A lone phenylalanine in a run of prolines is the most distinctive residue of the binding site on the putative lipoprotein NlpE from Phenylobacterium. The site joins this proline-rich loop to nearby strands and acidic loops, and a 71-residue minibinder spans both regions. All structures and binding effects described here are computed, not measured.

The target sequence is: MRGQVLLLGLLLLAGCSKGAEPPTAPPPPRFAPPKPPVPPPAAVVTPEAAAEPMSLTFAGTLLCADCPGIKTELTLTRKAVGWAEGAYRLTETYLERGGSSVTTGDWTTLRGDAVDDDATVYELNPDAPKTARHFLRVGDDKAIRVLDGDMKTLPKGLPDTLNRVR

The starting binder is: QERVRVRVGGYDIEMFRPSSARIRRHADERRPDGRTRMAIRVIAPDGIYRFSYEFDPAGRLVRASLKVIEL

The predicted pose of the binder on its target:
Amino acid sequence: MRGQVLLLGLLLLAGCSKGAEPPTAPPPPRFAPPKPPVPPPAAVVTPEAAAEPMSLTFAGTLLCADCPGIKTELTLTRKAVGWAEGAYRLTETYLERGGSSVTTGDWTTLRGDAVDDDATVYELNPDAPKTARHFLRVGDDKAIRVLDGDMKTLPKGLPDTLNRVR
Amino acid sequence: QERVRVRVGGYDIEMFRPSSARIRRHADERRPDGRTRMAIRVIAPDGIYRFSYEFDPAGRLVRASLKVIEL
């Protein structure tokens, strides 16, 4: 068997030995990668999945530590039809304190919360864990509920719910 | 370091135990062409390790990849 030397051993730039290297793979993990999961049984793609709305908007008033509440509107927009991730827009108004903010970023969909392995959870800022936020899907997107850092619902009676408005 | 098996949503994940790693299982994504994507993120103090898997319509693994974001 002969060694094959690629004809691209030289770049046009710079004495050509030390050109730009191709894009590199990320560094190897510090631990063994998980074994691949077994896929669910071959599922029929349903028309309902293909008809999922491109955008979902939820609104309500959430818990505020130093004010009467945070008037909150969250819009999740899918990257493409039927995708479970995309961009979000979050508007928060601190009641009786003044001030509003608009935050944008990425969202994704997780499976499982602290008590239910099949729960559907919306996660904001998946690649920035210090700012990540989690919401439990209720019903068929009738509402979403705040989850804490351990993926648990808040204590009973606290305002934790944003209702579907669009 | 300790090798452990962590169960998340019915899947077993082998890892060395970092003391505060969190695991996120992504919802499975069915593409219109019949492929399925699955992903698992391991959130460790030193980084986020996203393991992604693609399966063809017959359920065969056709791609496995790793994305790392250092923290």

Each trial mutates the parent sequence, meaning the best binder so far, which is replaced only when a variant improves on it. Mutated residues always belong to the binder.

Trial 1, M38L+L66F+I69E, alters M38 in strand 5, which rests against target P37, P39 and P40, and two residues in strand 7: L66, grazing target P29, and I69, against target D127. With these mutations in place, the target is predicted to be engaged far worse than by the parent sequence. No reliable pose emerges, although repulsion between the new glutamate and target D127 is one plausible cause.

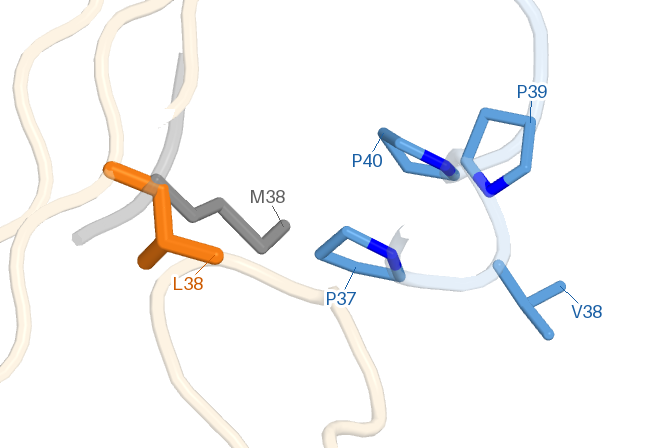
M38L is shown beside target P37, V38, P39 and P40, with the old side chain gray, the new one orange and the target's residues blue. Dashes in these pictures mark polar contacts in a single prediction; the discussion ignores those that don't recur across predictions.

Trial 2, R25D+L66M, varies L66 together with R25 in strand 3, which pairs backbones with target R111 and hydrogen-bonds to the backbone of target D117. This variant's modelled grip is far looser than before. Its placement is uncertain, but an aspartate may be unwelcome beside the acidic target D117.

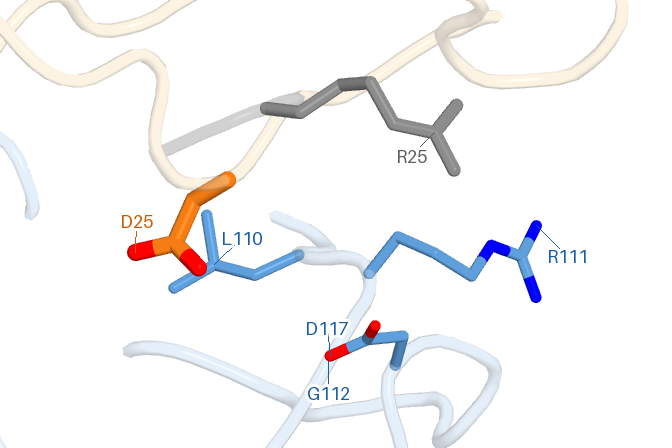
R25D is shown with target L110, R111, G112 and D117.

Trial 3, I13L, reshapes a strand 2 side chain that touches target P34. By prediction, it is likely a wash. The binder shifts, L13 finds no lasting partner, and binder R37 loses its salt bridge to target E85, suggesting that these contacts are dispensable.

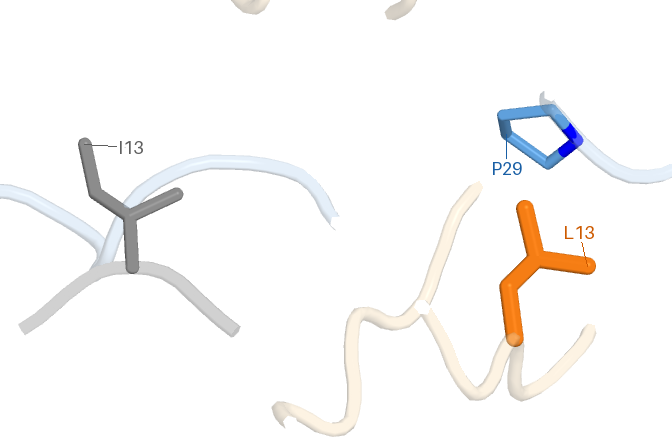
I13L is shown near target P29, with the old binder laid onto the new pose.

Trial 4 makes R41N+L61F+E70S. In strand 5, R41 forms a salt bridge with target E123 and a hydrogen bond to the backbone of target P126; loop residue L61 meets target P36, and E70 in strand 7 skims target P27. If these mutations are made, the binder is expected to bind far worse. No dependable pose results, perhaps partly because asparagine lacks the charge and reach of arginine.

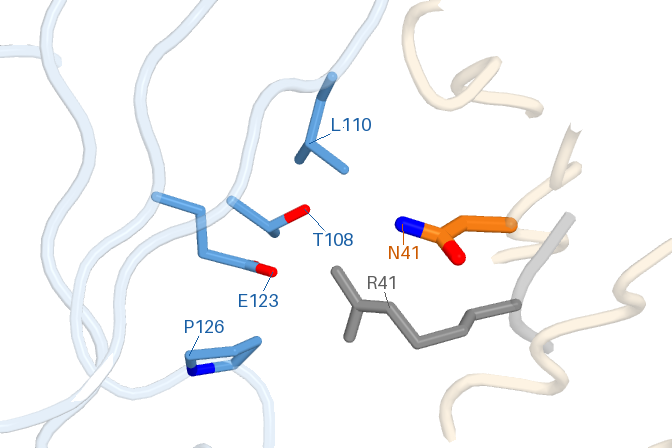
R41N is shown with target T108, L110, E123 and P126.

Trial 5 is E14F+F16M+Y53M. In strand 2, E14 brushes target P34 and F16 brushes target R30 to A32, while Y53 in strand 6 lies against target P36 and P37 and hydrogen-bonds to the target's P34 backbone. Once these mutations are introduced, the computed interaction weakens greatly. In a shifted pose, F14 makes only glancing contacts, M16 has no steady partner and M53 touches target P34 alone. Losing a flat ring against the prolines may contribute.

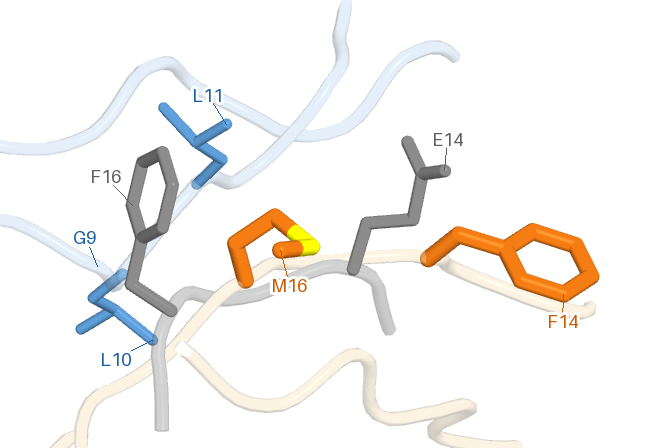
F16M and E14F are shown near target G9, L10 and L11, with the old binder laid onto the new pose.

Trial 6, E29N+Y49D+L66V, changes E29 in strand 4, against target W83; Y49 in strand 6, against target P29 and F31; and L66, at the edge of target P29. With these in place, the target is predicted to be engaged better, and the variant becomes the parent sequence. The pose shifts: N29 adds a hydrogen bond to the backbone of target A84, D49 bonds to the backbone of target R30 and F31, and V66 settles against target P29. Proline lacks an amide hydrogen, so aspartate may profit from the few backbone donors in this loop, although no mutation is isolated here.

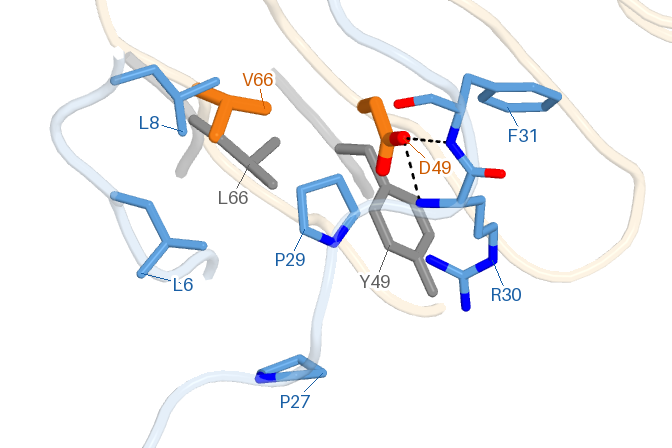
Y49D and L66V are shown with target residues including P27, P29, R30 and F31.

Trial 7, F51Y, adds a hydroxyl to the strand 6 ring that lies on target P33 and P34. The variant's predicted grip is looser than before. Y51 keeps those contacts and bonds to the backbone of target F31, but binder R25 loses a salt bridge to target D118 and binder I69 leaves target P129. The new bond may not repay the cost of stripping water from the hydroxyl.

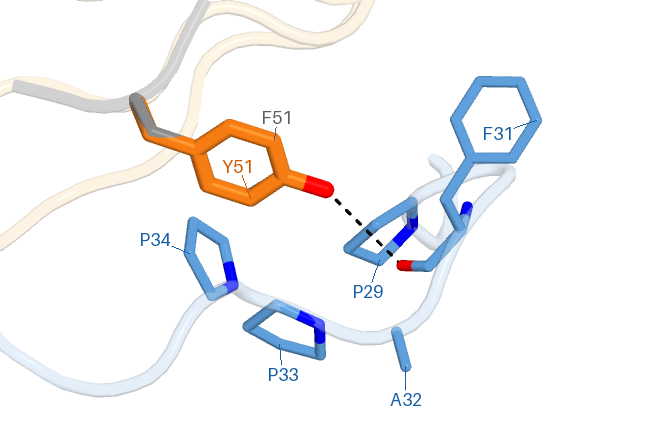
F51Y is shown with target P29 and F31 to P34.

Trial 8, D49Y+A64T+K67T, replaces the backbone-binding aspartate and two strand 7 residues: A64, which has no regular partner, and K67, which forms a salt bridge with target D127. The combination is predicted to be a large setback. The binder moves, neither threonine holds a contact, and Y49 touches target P29 and F31 without hydrogen bonds. Either loss of polar contact could be responsible.

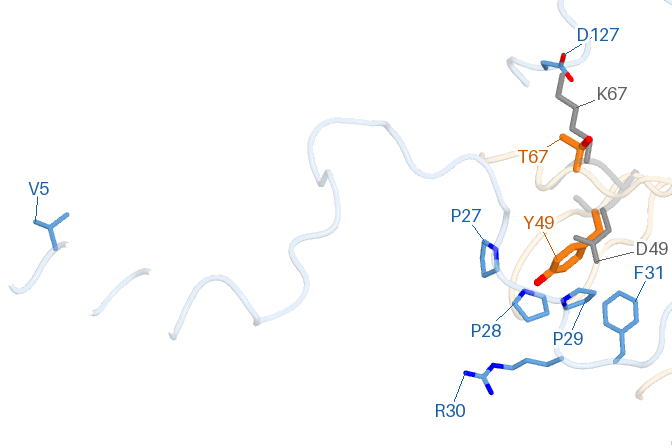
D49Y and K67T are shown with target residues including P29, R30, F31 and D127.

Trial 9, E70W, enlarges a strand 7 residue that now rests on target P27. If it is made, the binder is expected to bind far worse. W70 touches target P27 and R30, while binder R25 loses its bond to target D117 and sits close to the like-charged target R111. An acid probably suits the neighbourhood of target R30 better than a bulky ring does.

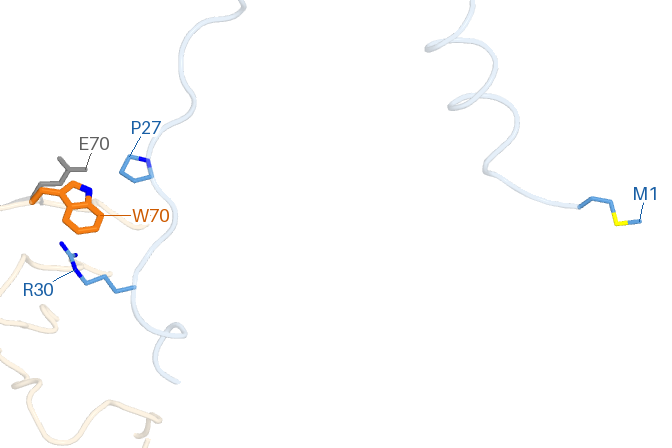
E70W is shown with target M1, P27 and R30.

Trial 10, Y11V+V42Y, alters Y11 in strand 2, which spans target P37 to P40, and V42 in strand 5, which meets target F31. Once the pair is introduced, the modelled interaction weakens sharply. V11 reaches only target P40, Y42 touches target F31 and P34, and binder E14 loses its backbone pairing with target K35. Reduced cover of the prolines and crowding near target F31 are both possible causes.

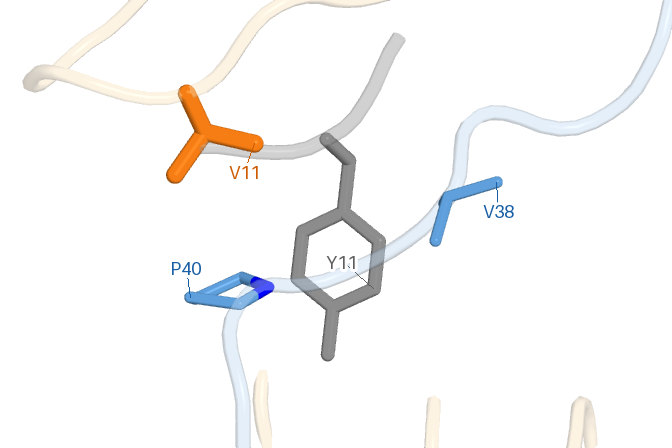
Y11V is shown with target V38 and P40, with the old binder laid onto the new pose.

Trial 11, D49Y+Y53F+V68I, changes D49, bonded to target R30 and F31; Y53, against target P37; and V68 in strand 7, against target P27 and P29. With these in place, predicted engagement is far worse than for the parent sequence. There is no trustworthy pose to inspect, but the mutation shared with trial 8 casts suspicion on the loss of aspartate.

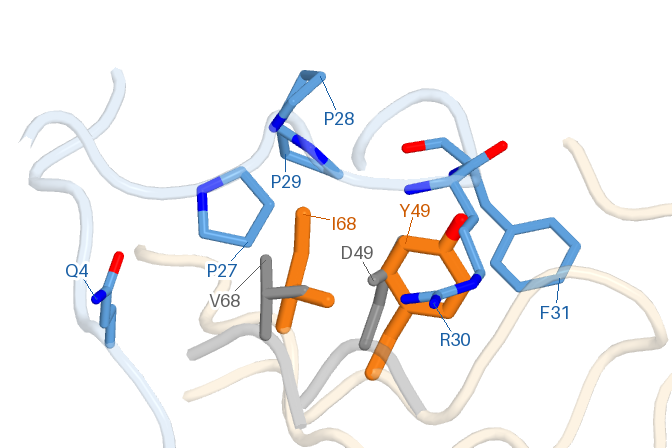
D49Y and V68I are shown with target Q4 and P27 to F31, with the variant laid onto the earlier design's pose.

Trial 12, S65I, mutates a strand 7 serine with no persistent target contact. The variant's computed grip is looser than before. I65 has no such contact either, so the interface does not explain the result.

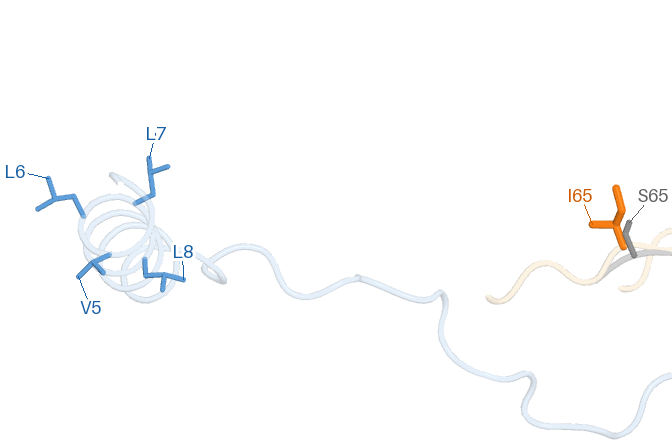
S65I is shown with target V5 to L8.

Trial 13, N29V+R41K+F51W, alters N29 at target W83 and A84, R41 at target E123, and F51 at target P33 and P34. By prediction, it is likely a major setback. V29 stays in contact but cannot make the side-chain hydrogen bond, K41 preserves the salt bridge, and W51 extends to target P29, while binder D49 loses its packing against target F31. The missing bond or the larger ring seems a likelier cause than the lysine.

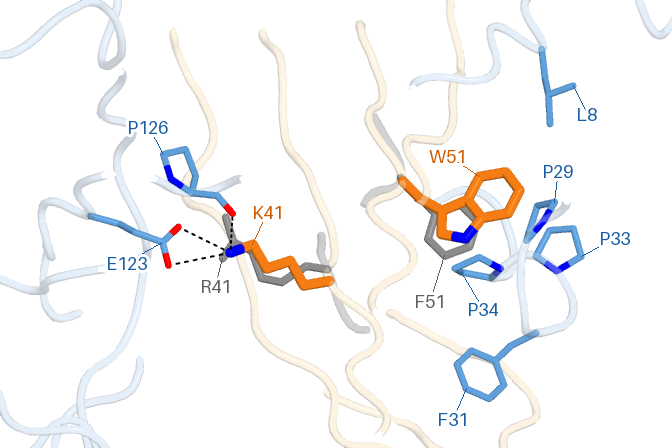
F51W and R41K are shown with target residues including P29, P33, P34, E123 and P126.

Trial 14, Y11R+R25P, replaces the tyrosine along target P37 to P40 and the arginine that contacts target R111, D117 and D118. If both mutations are made, the binder is expected to bind far worse. Binder R11 hydrogen-bonds to the backbone of target V38 and P39 but no longer lies against the prolines, and P25 retains only the backbone bond to target R111. The cost may come from the lost ring or from proline straining strand 3.

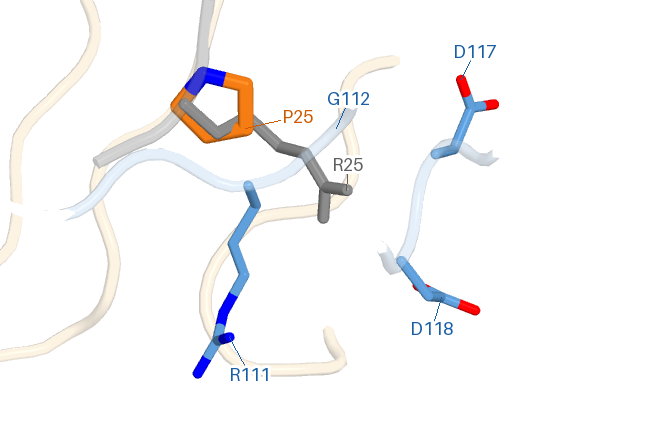
R25P is shown with target R111, G112, D117 and D118.

Trial 15, R25V, changes the same arginine, between target R111 and the aspartates, on its own. Once it is introduced, the predicted interaction strengthens, and the variant becomes the parent sequence. V25 keeps only the backbone bond to target R111, but binder V8 now meets that arginine and binder G9 pairs backbones with target D117. Valine favours strands and removes a positive charge beside target R111, which may outweigh the lost salt bridge. Aspartate and proline, tried earlier in combinations, also remove that charge but are poor strand formers.

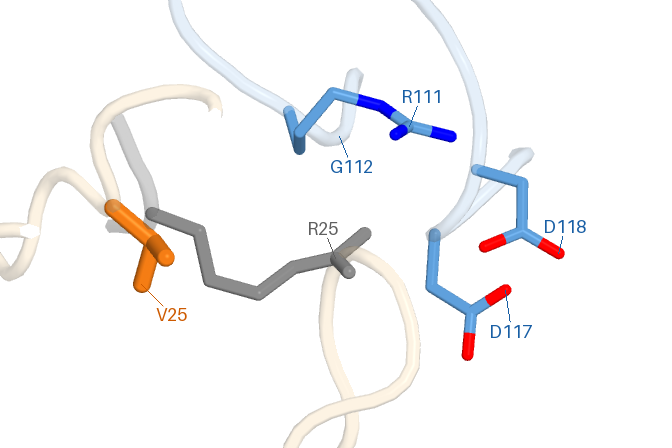
R25V is shown with target R111, G112, D117 and D118.

Trial 16, R22K+V25R+E70P, changes the backbone-paired V25 and two peripheral residues: R22 in strand 3, grazing target G149 and D150, and E70, grazing target P27 and R30. With these in place, the target is predicted to be engaged worse. K22 has no stable partner, P70 skims target P129, and R25 forms a salt bridge with target D117, while the contacts gained by binder V8 and G9 disappear. This looks like trial 15 in reverse, although the other mutations may contribute.

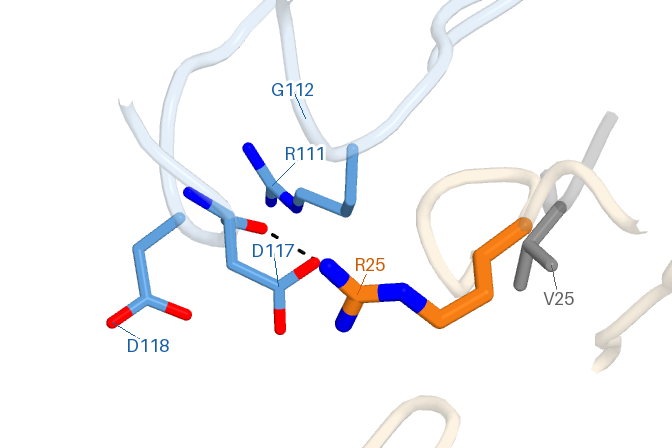
V25R is shown with target R111, G112, D117 and D118.

Trial 17, D28P+V42L, alters a loop aspartate without a steady partner and the valine against target F31. This variant's modelled grip is tighter than before, and both mutations are carried forward. Binder P28 lightly touches target R111, L42 stays on target F31, and binder D12 gains a backbone bond to target V38. Proline may stiffen the loop and leucine may fit the phenyl ring more fully, but their effects cannot be separated.

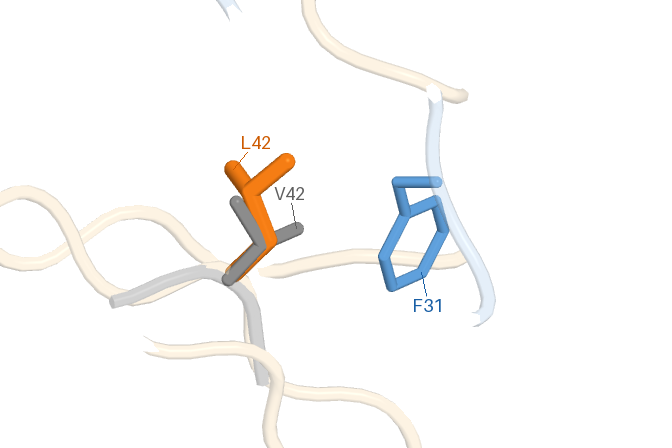
V42L is shown with target F31.

Trial 18 makes G9I+N29D+Y53S. The backbone of loop residue G9 bonds to target D118, N29 bonds to the backbone of target G82 and A84, and Y53 bonds to target P34 while covering target P36 and P37. The set is predicted to be a severe setback. In a shifted pose all these bonds are gone, I9 touches target R111, and D29 and S53 make only faint contact. Any of the losses could matter; aspartate, unlike asparagine, has no side-chain donor to offer a backbone carbonyl.

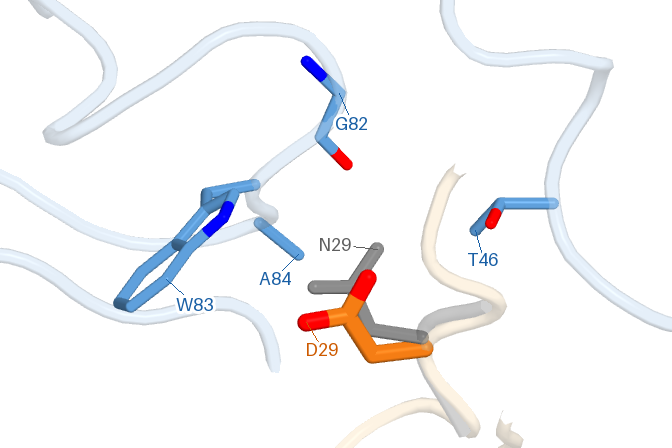
N29D is shown with target T46, G82, W83 and A84.

Trial 19, F16L+F51Y+Y53F, changes F16, now without a regular partner, and the rings on target P33 and P34 and on target P36 and P37. If these mutations are made, the binder is expected to bind about equally well, so the parent sequence stays. L16 remains unengaged, Y51 bonds to the backbone of target F31, and F53 keeps the proline contacts without a hydrogen bond. The ring at position 53 thus seems more important than its hydroxyl. The contacts do not explain why F51Y is tolerated here but not in trial 7.

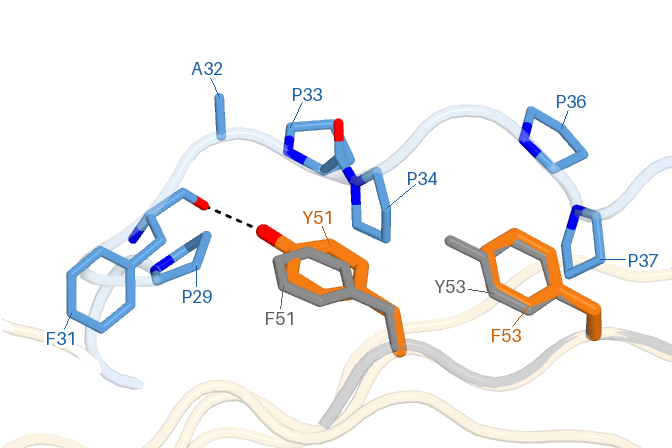
F51Y and Y53F are shown with target residues including F31, P33, P34, P36 and P37.

The best design overall comes from trial 17. It carries R25V+D28P+E29N+V42L+Y49D+L66V and is predicted to bind far better than the starting binder, with a confidently modelled interface.

Its sequence is: QERVRVRVGGYDIEMFRPSSARIRVHAPNRRPDGRTRMAIRLIAPDGIDRFSYEFDPAGRLVRASVKVIEL

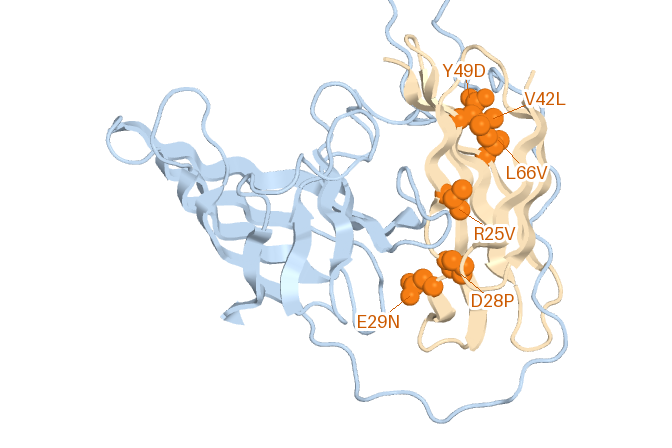
The final complex is shown with the target pale blue, the binder pale orange and the side chains that differ from the start as orange spheres.

The predictions favour a binder that lines the target's proline-rich loop with aromatic rings, at binder positions 11, 51, 53 and 55, and meets target F31 with an aliphatic side chain such as L42. They also favour short polar side chains that bond to exposed backbone: binder D49 at target R30 and F31, and binder N29 at target G82 and A84. Binder positions 25 and 27 pair backbones with target R111 and T109, with valine preferred at 25 and proline accommodated in the loop at 28. Complementary charges complete the modelled interface, with binder R41 facing target E123 and binder D46 and E70 facing target R30.

Single mutations argue against arginine at binder position 25, isoleucine at 65, tryptophan at 70 and, in at least one background, tyrosine at 51. Combined mutations argue, less directly, against aspartate or proline at 25, tyrosine at 42 or 49, replacing the asparagine at 29, and removing the rings at 11 or 53.